Engineer: The site on this plasmid stabilization protein from Pectobacterium mixes exposed hydrophobic side chains with charges of both signs. How does an antibody Fv cover the former while finding partners for the latter?

The target sequence is: MSSCKKSEAGRERPPDKIKLTPLAQRDLEAIYLYGLQHFNEESANTYLETIEHAFSAIRHNKIGIERKELGPGLYSFPVARHTLFFLYETDSVIVVRILHQSQGIVRHLKWL

The starting Fv is: VH: QVQLQESGPGLVKPSETLSLTCTVSGFSVSDYDWHWVRQAPGKGLEWLGVIYSDGETNYNTPFTSRLTISVDTSKNQFSLKLSSVTAADTAVYYCARFYRLALDHWGQGTLVTVSS VL: EIVLTQSPDFQSVTPKEKVTITCRASQSVYFLLHWYQQKPDQSPKLLIKHADTLASGIPSRFSGSGSGTDFTLTINSLEAEDAATYYCQQSLGIPATFGQGTKLEIK

Co-folded model of the target and the binder:
């Protein structure tokens, strides 16, 4: 006799406190396209969901590793075969790049 | 409290070099990106250039041949040199910190007049 | 280079009224649009960053909205101390560029 009412307002939505720069958006699109080309749609979607769960994790927990050598205020967090690069704000996280872990980063990541 | 303070000569002769220094307190100059912006009297804001925390620079296109931005970590300062100045270079010059994709701290500005 | 066009250039406003200033970018700047306030004889001060995020210490009567090419700064109930020139600025690309400014005066 219990009914769990889920209003349309109670449906979970992606956090609106994650912002992707144009470069991060292109990185994410390239990752998805790679998955489609080399695997299948289900695998590409699952990988994308893995990355999106990491967005929520870094926003709710300050678990990123500070990377001052790569730029002011920059943090990183590994997810699957990629690394998220991002900035913390008061109530949000700005993702600036999503790079494959095999990519060498030898200089500051610049935005502007 | 974090403060940025511009300093340098207020009067520069045409054809000479305008030289300004921004003294940073409360932060290490090596930890952030630093910008120069100017404002001619009665006009809007004009971006001049940036020096990144790794020492690289980028300059606004009209200034690429005349502008140098540099850092002195021992004095916790960064500097602007603008060569071959004309009356068009008369402006208030601001230094500013770029952090989290915005210019979040600005100096008070210093007026530089280019006049014979 | 990305051109930012503000509207209006000038506005004379009665205290406690709502004020709206717009900024239009010549190409999408995503959320990378910021607003600055400059009072007479003062340096610019960051008001709104990332289109809609209030900077530290800024009163809640200020708000920002928009994305892409069309952005708005709103002052919900104007105070006398809000008399200033307002600039939008994009940080998507080099050179960073500013709008031409919007001057607000108090009637």
């Amino acid at each position: 006799m219990s009914s769990c009412k889920k209003s349309e307002a109670g449906r979970e939505r992606p956090p609106d406190k994650i912002k992707l720069t144009p470069l991060a958006q292109r990185d994410l699109e390239a990752i998805y396209l790679y998955g489609l080309q080399h695997f299948n749609e289900e695998s590409a979607n699952t990988y994308l969901e893995t990355i999106e769960h990491a967005f929520s994790a870094i926003r709710h927990n300050k678990i990123g590793i500070e990377r001052k050598e790569l730029g002011p205020g920059l943090y990183s967090f590994p997810v699957a075969r990629h690394t998220l690069f991002f900035l913390y704000e008061t109530d949000s996280v700005i993702v600036v790049r999503i790079l494959h872990q095999s990519q060498g980063i030898v200089r500051h990541l610049k935005w502007l | 409290q974090v403060q940025l303070q511009e300093s340098g000569p207020g009067l520069v002769k045409p054809s000479e070099t305008l030289s300004l220094t921004c003294t940073v307190s409360g932060f290490s100059v090596s930890d952030y990106d630093w910008h120069w912006v100017r404002q001619a009297p009665g006009k809007g804001l004009e971006w001049l250039g940036v020096i990144y925390s790794d020492g690289e620079t980028n300059y606004n296109t009209p200034f690429t041949s005349r502008l140098t931005i540099s850092v002195d970590t021992s004095k916790n300062q960064f500097s602007l040199k603008l060569s071959s100045v004309t009356a068009a270079d008369t402006a208030v010059y601001y230094c500013a910190r770029f952090y989290r994709l915005a210019l979040d701290h600005w100096g008070q500005g210093t007026l530089v007049t280019v006049s014979s | 280079e990305i051109v930012l066009t503000q509207s209006p250039d000038f506005q004379s406003v009665t205290p406690k009224e709502k004020v709206t200033i717009t900024c239009r970018a010549s190409q999408s700047v995503y959320f990378l649009l910021h607003w600055y306030q400059q009072k007479p004889d003062q340096s610019p001060k960051l008001l709104i960053k990332h289109a809609d995020t209030l900077a530290s210490g800024i009163p809640s009567r200020f708000s920002g909205s928009g994305s892409g090419t069309d952005f708005t700064l709103t002052i919900n109930s104007l105070e006398a101390e809000d008399a200033a020139t307002y600039y939008c600025q994009q940080s998507l690309g080099i050179p960073a560029t500013f709008g031409q400014g919007t001057k607000l005066e108090i009637k």

Analyst: Initially, VH loops reach target P72 and the tail from K110 to L112, while VL meets target P22 and E89 and strand residues K19, L20 and I94. Numbering is sequential along each chain. All structures and binding effects here are computed predictions, not laboratory measurements. Each design is compared with its parent, the best one so far.

Engineer: What does VH R100K do in CDR-H3?

Analyst: It is predicted to improve binding, and this design becomes the parent. Lysine loses arginine's salt bridge to target E89 but still lies against it, keeps the hydrogen bond to target Y88's backbone and adds contact with target L87. Elsewhere, VH Y32 replaces VH D33 against target P72, while VH D54 and L101 lose target H108 and I94, respectively. The slimmer tip may simply fit better.

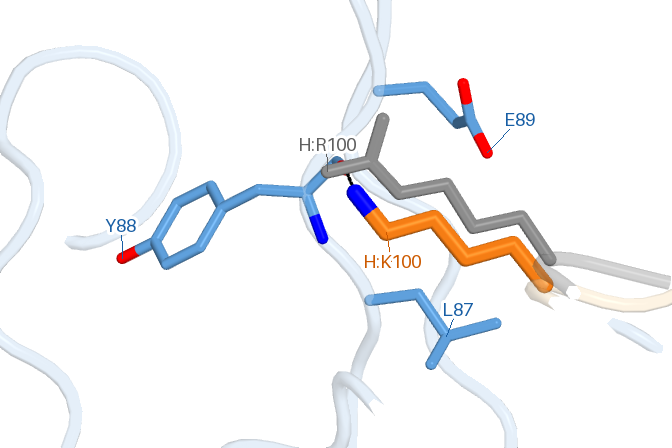
VH R100K is shown with the old side chain gray, the new one orange, and target L87, Y88 and E89 blue. The close-ups each come from a single predicted structure, whose polar contacts are dashed; a bond that most other predictions lack is treated as absent in the text.

Engineer: And VH Y32I in CDR-H1 with VH L101W in CDR-H3?

Analyst: The modelled interaction gets far weaker, and the Fv cannot be placed reliably. In the parent, the tyrosine touches target P72 and the leucine target L87. Tryptophan might crowd that strand, but either substitution could be responsible.

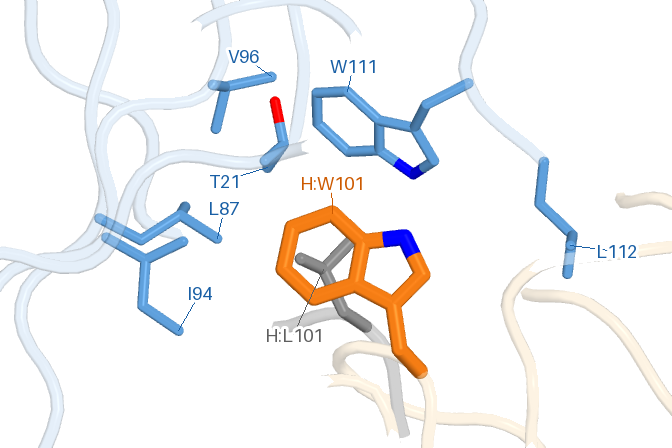
VH L101W is shown with target L87, I94, W111 and their neighbours.

Engineer: What about VH Y32F alone?

Analyst: Predicted binding is essentially unchanged, so the parent stays. Either ring rests against target P72, suggesting that the hydroxyl adds little.

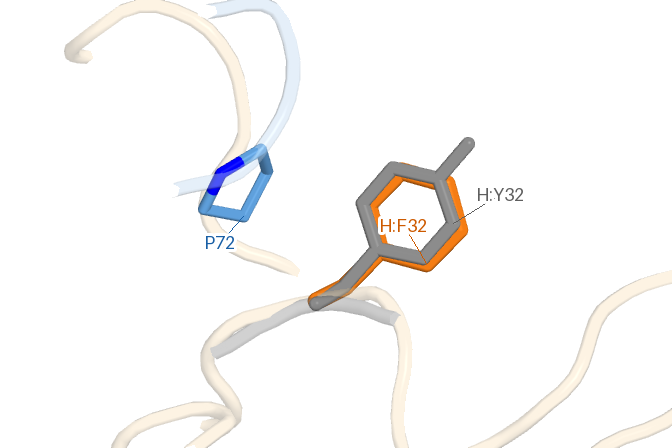
VH Y32F appears beside target P72.

Engineer: How do VL Y30N and F31L fare together in CDR-L1?

Analyst: They are predicted to impair binding severely, leaving no dependable arrangement of the complex. The parent's tyrosine meets target P22, and its phenylalanine covers target K19, T21 and I94. Both rings go at once, so their contributions cannot be separated here.

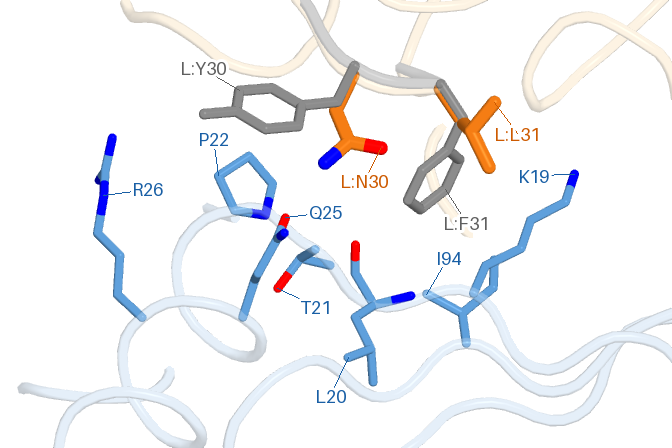
VL Y30N and F31L are overlaid on the parent's pose near target K19, T21, P22 and I94.

Engineer: And VL F31D by itself?

Analyst: The modelled interaction becomes much weaker, with the Fv's position uncertain. A short, charged aspartate probably cannot replace the ring's broad nonpolar contact with target K19, T21 and I94, and it is costly to shield from water.

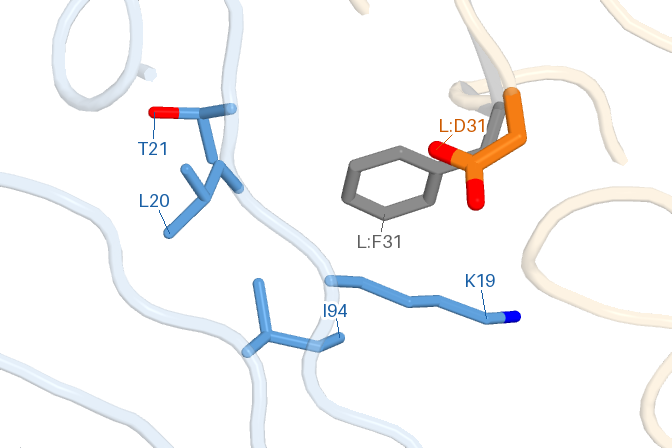
VL F31D is laid onto the parent's pose beside target K19, L20, T21 and I94.

Engineer: What happens with VH K100R plus the framework substitution VL K49N?

Analyst: This pair is predicted to impair binding greatly, and no credible complex emerges. Restoring arginine makes it the starting design with only VL K49N added. Since the start does dock, that implicates the asparagine, probably through loss of VL K49's salt bridge to target E89.

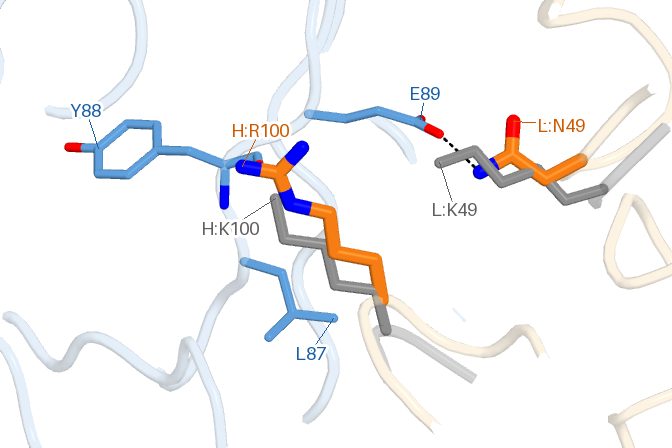
VH K100R and VL K49N are shown with target L87, Y88 and E89.

Engineer: What about VH F98R in CDR-H3?

Analyst: The modelled interaction gets far weaker and has no settled geometry. The parent's phenylalanine only grazes target W111, so lost contact hardly explains it. Putting a charge beside the target's hydrophobic tail residues may be the problem.

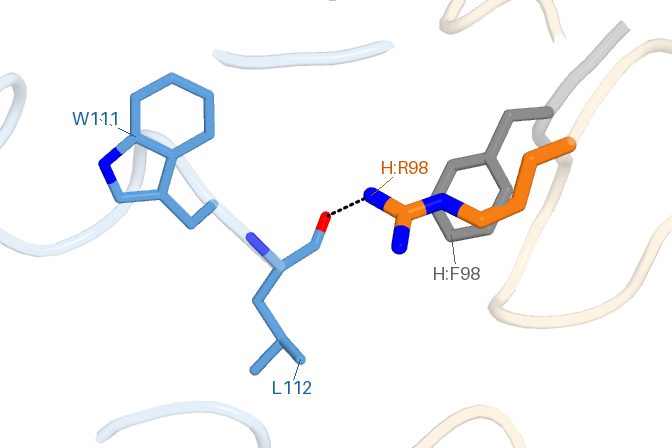
VH F98R appears with target W111 and L112.

Engineer: And VH L101F combined with VL F31Y?

Analyst: Together they are predicted to impair binding sharply, with no trustworthy placement. The parent's leucine meets target L87, and its phenylalanine target K19, T21 and I94. Both substitutions add bulk, so space may be tight, though neither can be blamed individually.

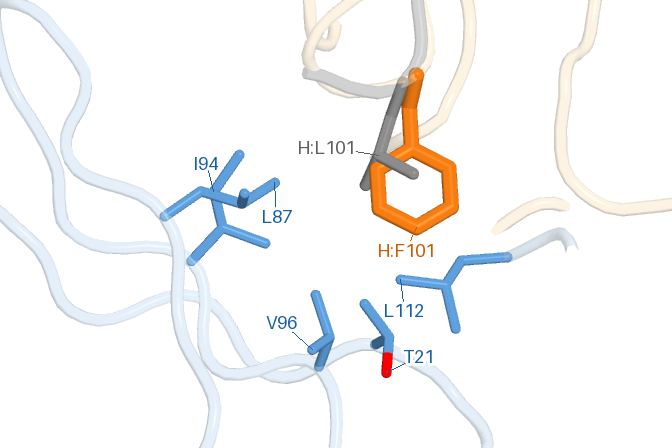
VH L101F is superimposed on the parent's pose near target L87, I94, V96 and L112.

Engineer: How about VH Y52F in CDR-H2 with VL L92I in CDR-L3?

Analyst: The modelled interaction gets weaker. Phenylalanine keeps tyrosine's contact with target K110 and adds target W111, while isoleucine touches target P22 as leucine does. These contacts don't explain the decline.

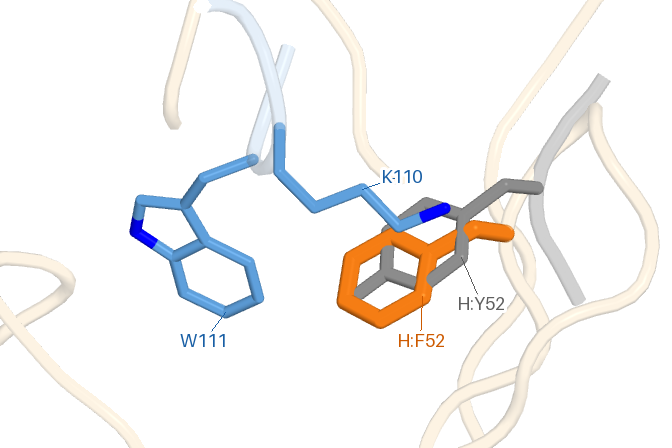
VH Y52F is shown beside target K110 and W111.

Engineer: What comes of VH D31T in CDR-H1 with VL Y30S?

Analyst: The pair is predicted to improve binding, and both carry forward. Threonine, like aspartate, only skims target P72, and serine retains contact with target P22, so a ring seems unnecessary there. VH D54 regains target H108, while VH K100 loses target L87. The cause of the gain is unclear, and neither substitution can take sole credit.

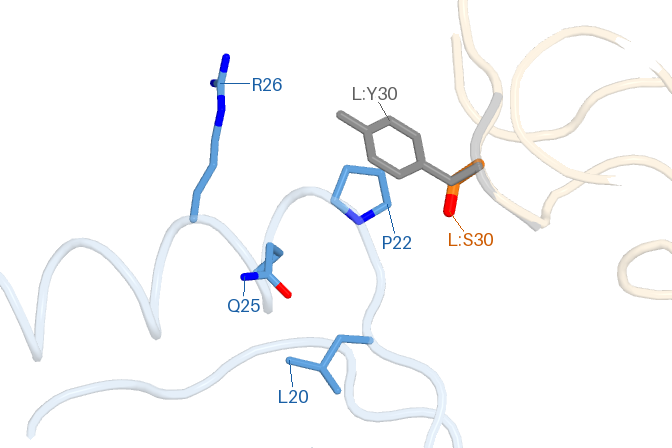
VL Y30S appears with target L20, P22, Q25 and R26.

Engineer: And VL T53E in CDR-L2?

Analyst: The modelled interaction gets stronger, making this the new parent. Threonine scarcely reaches target K19, whereas glutamate forms a salt bridge with it and a hydrogen bond to target S92. Those bonds apparently outweigh the nearby like charge of target E89. VH K100 also recovers target L87, and VL K49 settles against target E89.

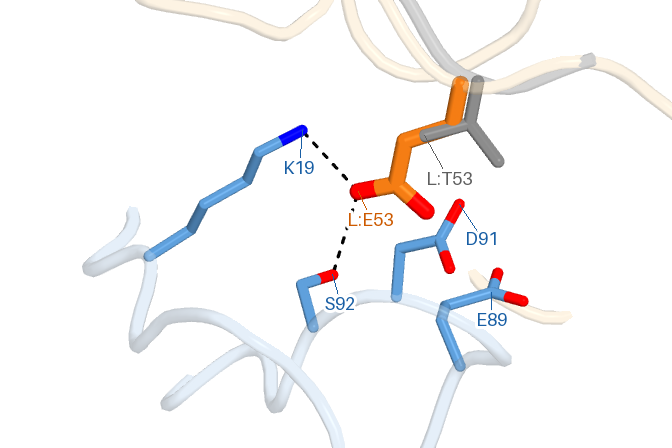
VL T53E is shown with target K19, E89, D91 and S92.

Engineer: What does VL F31S do?

Analyst: It is predicted to impair binding heavily, leaving the docking unresolved. The parent's ring spans target K19, L20, T21 and I94. Since neutral serine suffers as aspartate does, losing nonpolar surface seems sufficient to do the damage.

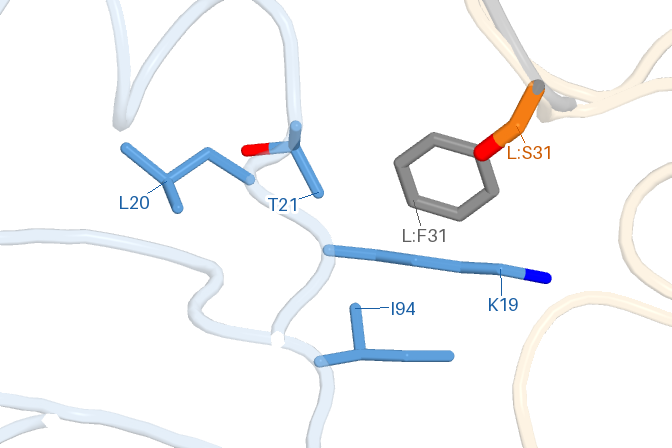
VL F31S is overlaid on the parent's pose beside target K19, L20, T21 and I94.

Engineer: And VH L103I in CDR-H3?

Analyst: The modelled interaction stays about as strong, and the parent is retained. Neither side chain contacts the target consistently. VL E53 picks up contact with target D91, without evident benefit.

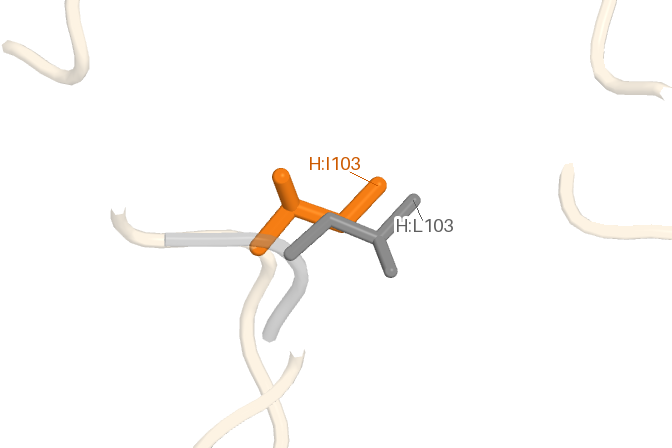
VH L103I is shown with no target residue close enough to draw.

Engineer: How does VH Y99V fare in the same loop?

Analyst: The modelled interaction gets much weaker. Tyrosine lies against target P72, which valine only brushes. Target L112 also loses its contacts with VH H35 and VL A96, and its backbone hydrogen bond with VH Y52. The ring may therefore help seat the Fv against the tail as well.

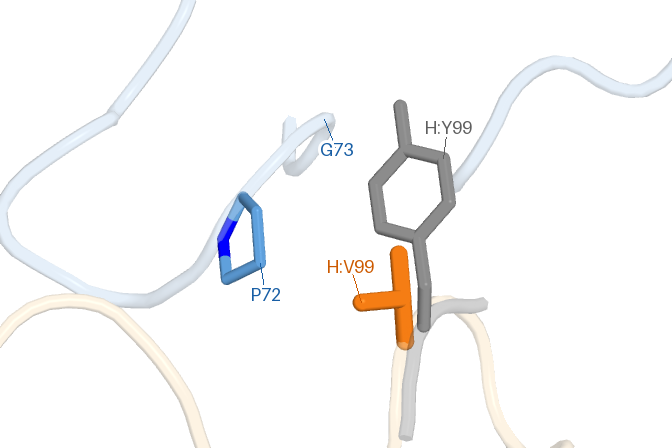
VH Y99V appears beside target P72 and G73.

Engineer: What about VH Y32S?

Analyst: It is predicted to impair binding. Serine keeps only a glancing contact with target P72. Given that phenylalanine matches tyrosine here, the useful feature is probably a broad ring face against the proline.

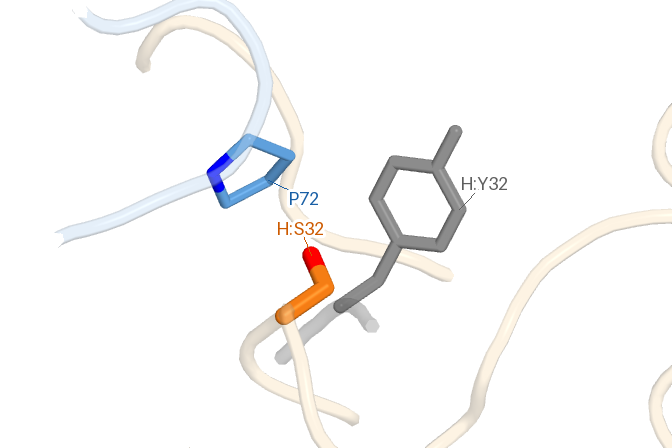
VH Y32S is shown with target P72.

Engineer: And VL E53N?

Analyst: With asparagine, the modelled interaction gets weaker. The salt bridge to target K19 and hydrogen bond to target S92 give way to faint contacts along target E89 to S92. Like threonine, asparagine probably lacks the reach and charge this spot favors.

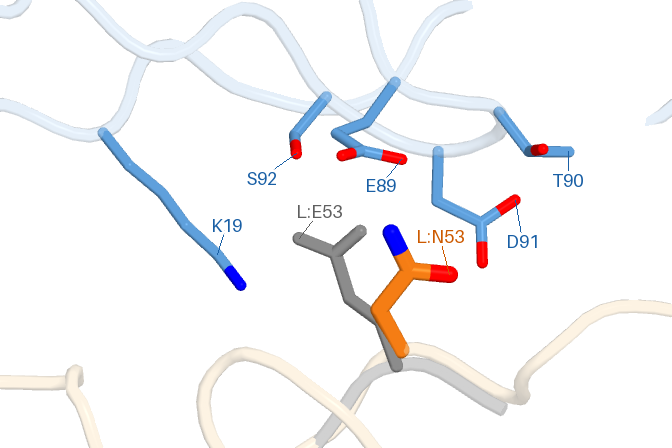
VL E53N appears with target K19, E89, T90, D91 and S92.

Engineer: What happens with VH K100V?

Analyst: Valine is predicted to impair binding drastically, with no reliable complex. Lysine lies along target L87 and E89 and hydrogen-bonds to target Y88's backbone. Arginine makes that bond too, so a long side chain with a donor tip seems important, and valine offers neither feature.

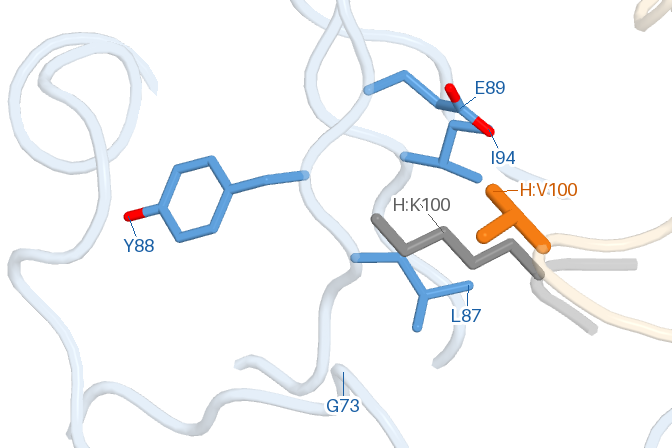
VH K100V is shown with target G73, L87, Y88, E89 and I94.

Engineer: Which design ranks highest overall?

Analyst: The one carrying VH D31T and R100K with VL Y30S and T53E. Its modelled interaction is far stronger than the start's, although confidence in the interface is moderate.

Its sequence is: VH: QVQLQESGPGLVKPSETLSLTCTVSGFSVSTYDWHWVRQAPGKGLEWLGVIYSDGETNYNTPFTSRLTISVDTSKNQFSLKLSSVTAADTAVYYCARFYKLALDHWGQGTLVTVSS VL: EIVLTQSPDFQSVTPKEKVTITCRASQSVSFLLHWYQQKPDQSPKLLIKHADELASGIPSRFSGSGSGTDFTLTINSLEAEDAATYYCQQSLGIPATFGQGTKLEIK

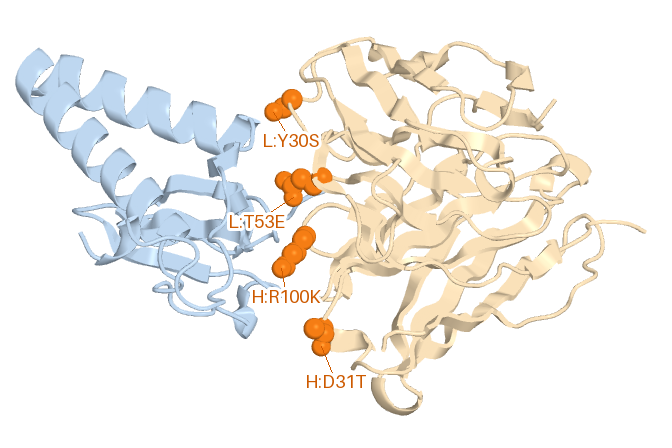
The whole final complex shows the target in pale blue and the binder in pale orange, with side chains that differ from the start as orange spheres.

Engineer: So what does this target want from a binder?

Analyst: The predictions favor rings on its nonpolar patches: VL F31 across target K19 to T21 and I94, and VH Y99 plus tyrosine or phenylalanine at VH 32 against target P72. Hydrophobic VH F98 and L101 between them cover target L87, W111 and L112, while VL 30 can be small.

Around those patches, they favor long, charged side chains. VH K100 reaches target Y88's backbone, VL K49 pairs with target E89, and VL E53 with target K19. Salt bridges also link VL D52 to target K17 and K19, and VH D54 and E56 to target K110, though no design varies them.

The predictions argue against small polar residues at VL 31 or VH 32, valine at VH 99 or 100, arginine at VH 98, and removing the charge at VL 49 or 53. Larger side chains at VH 101 also look risky, but that evidence comes only from paired substitutions.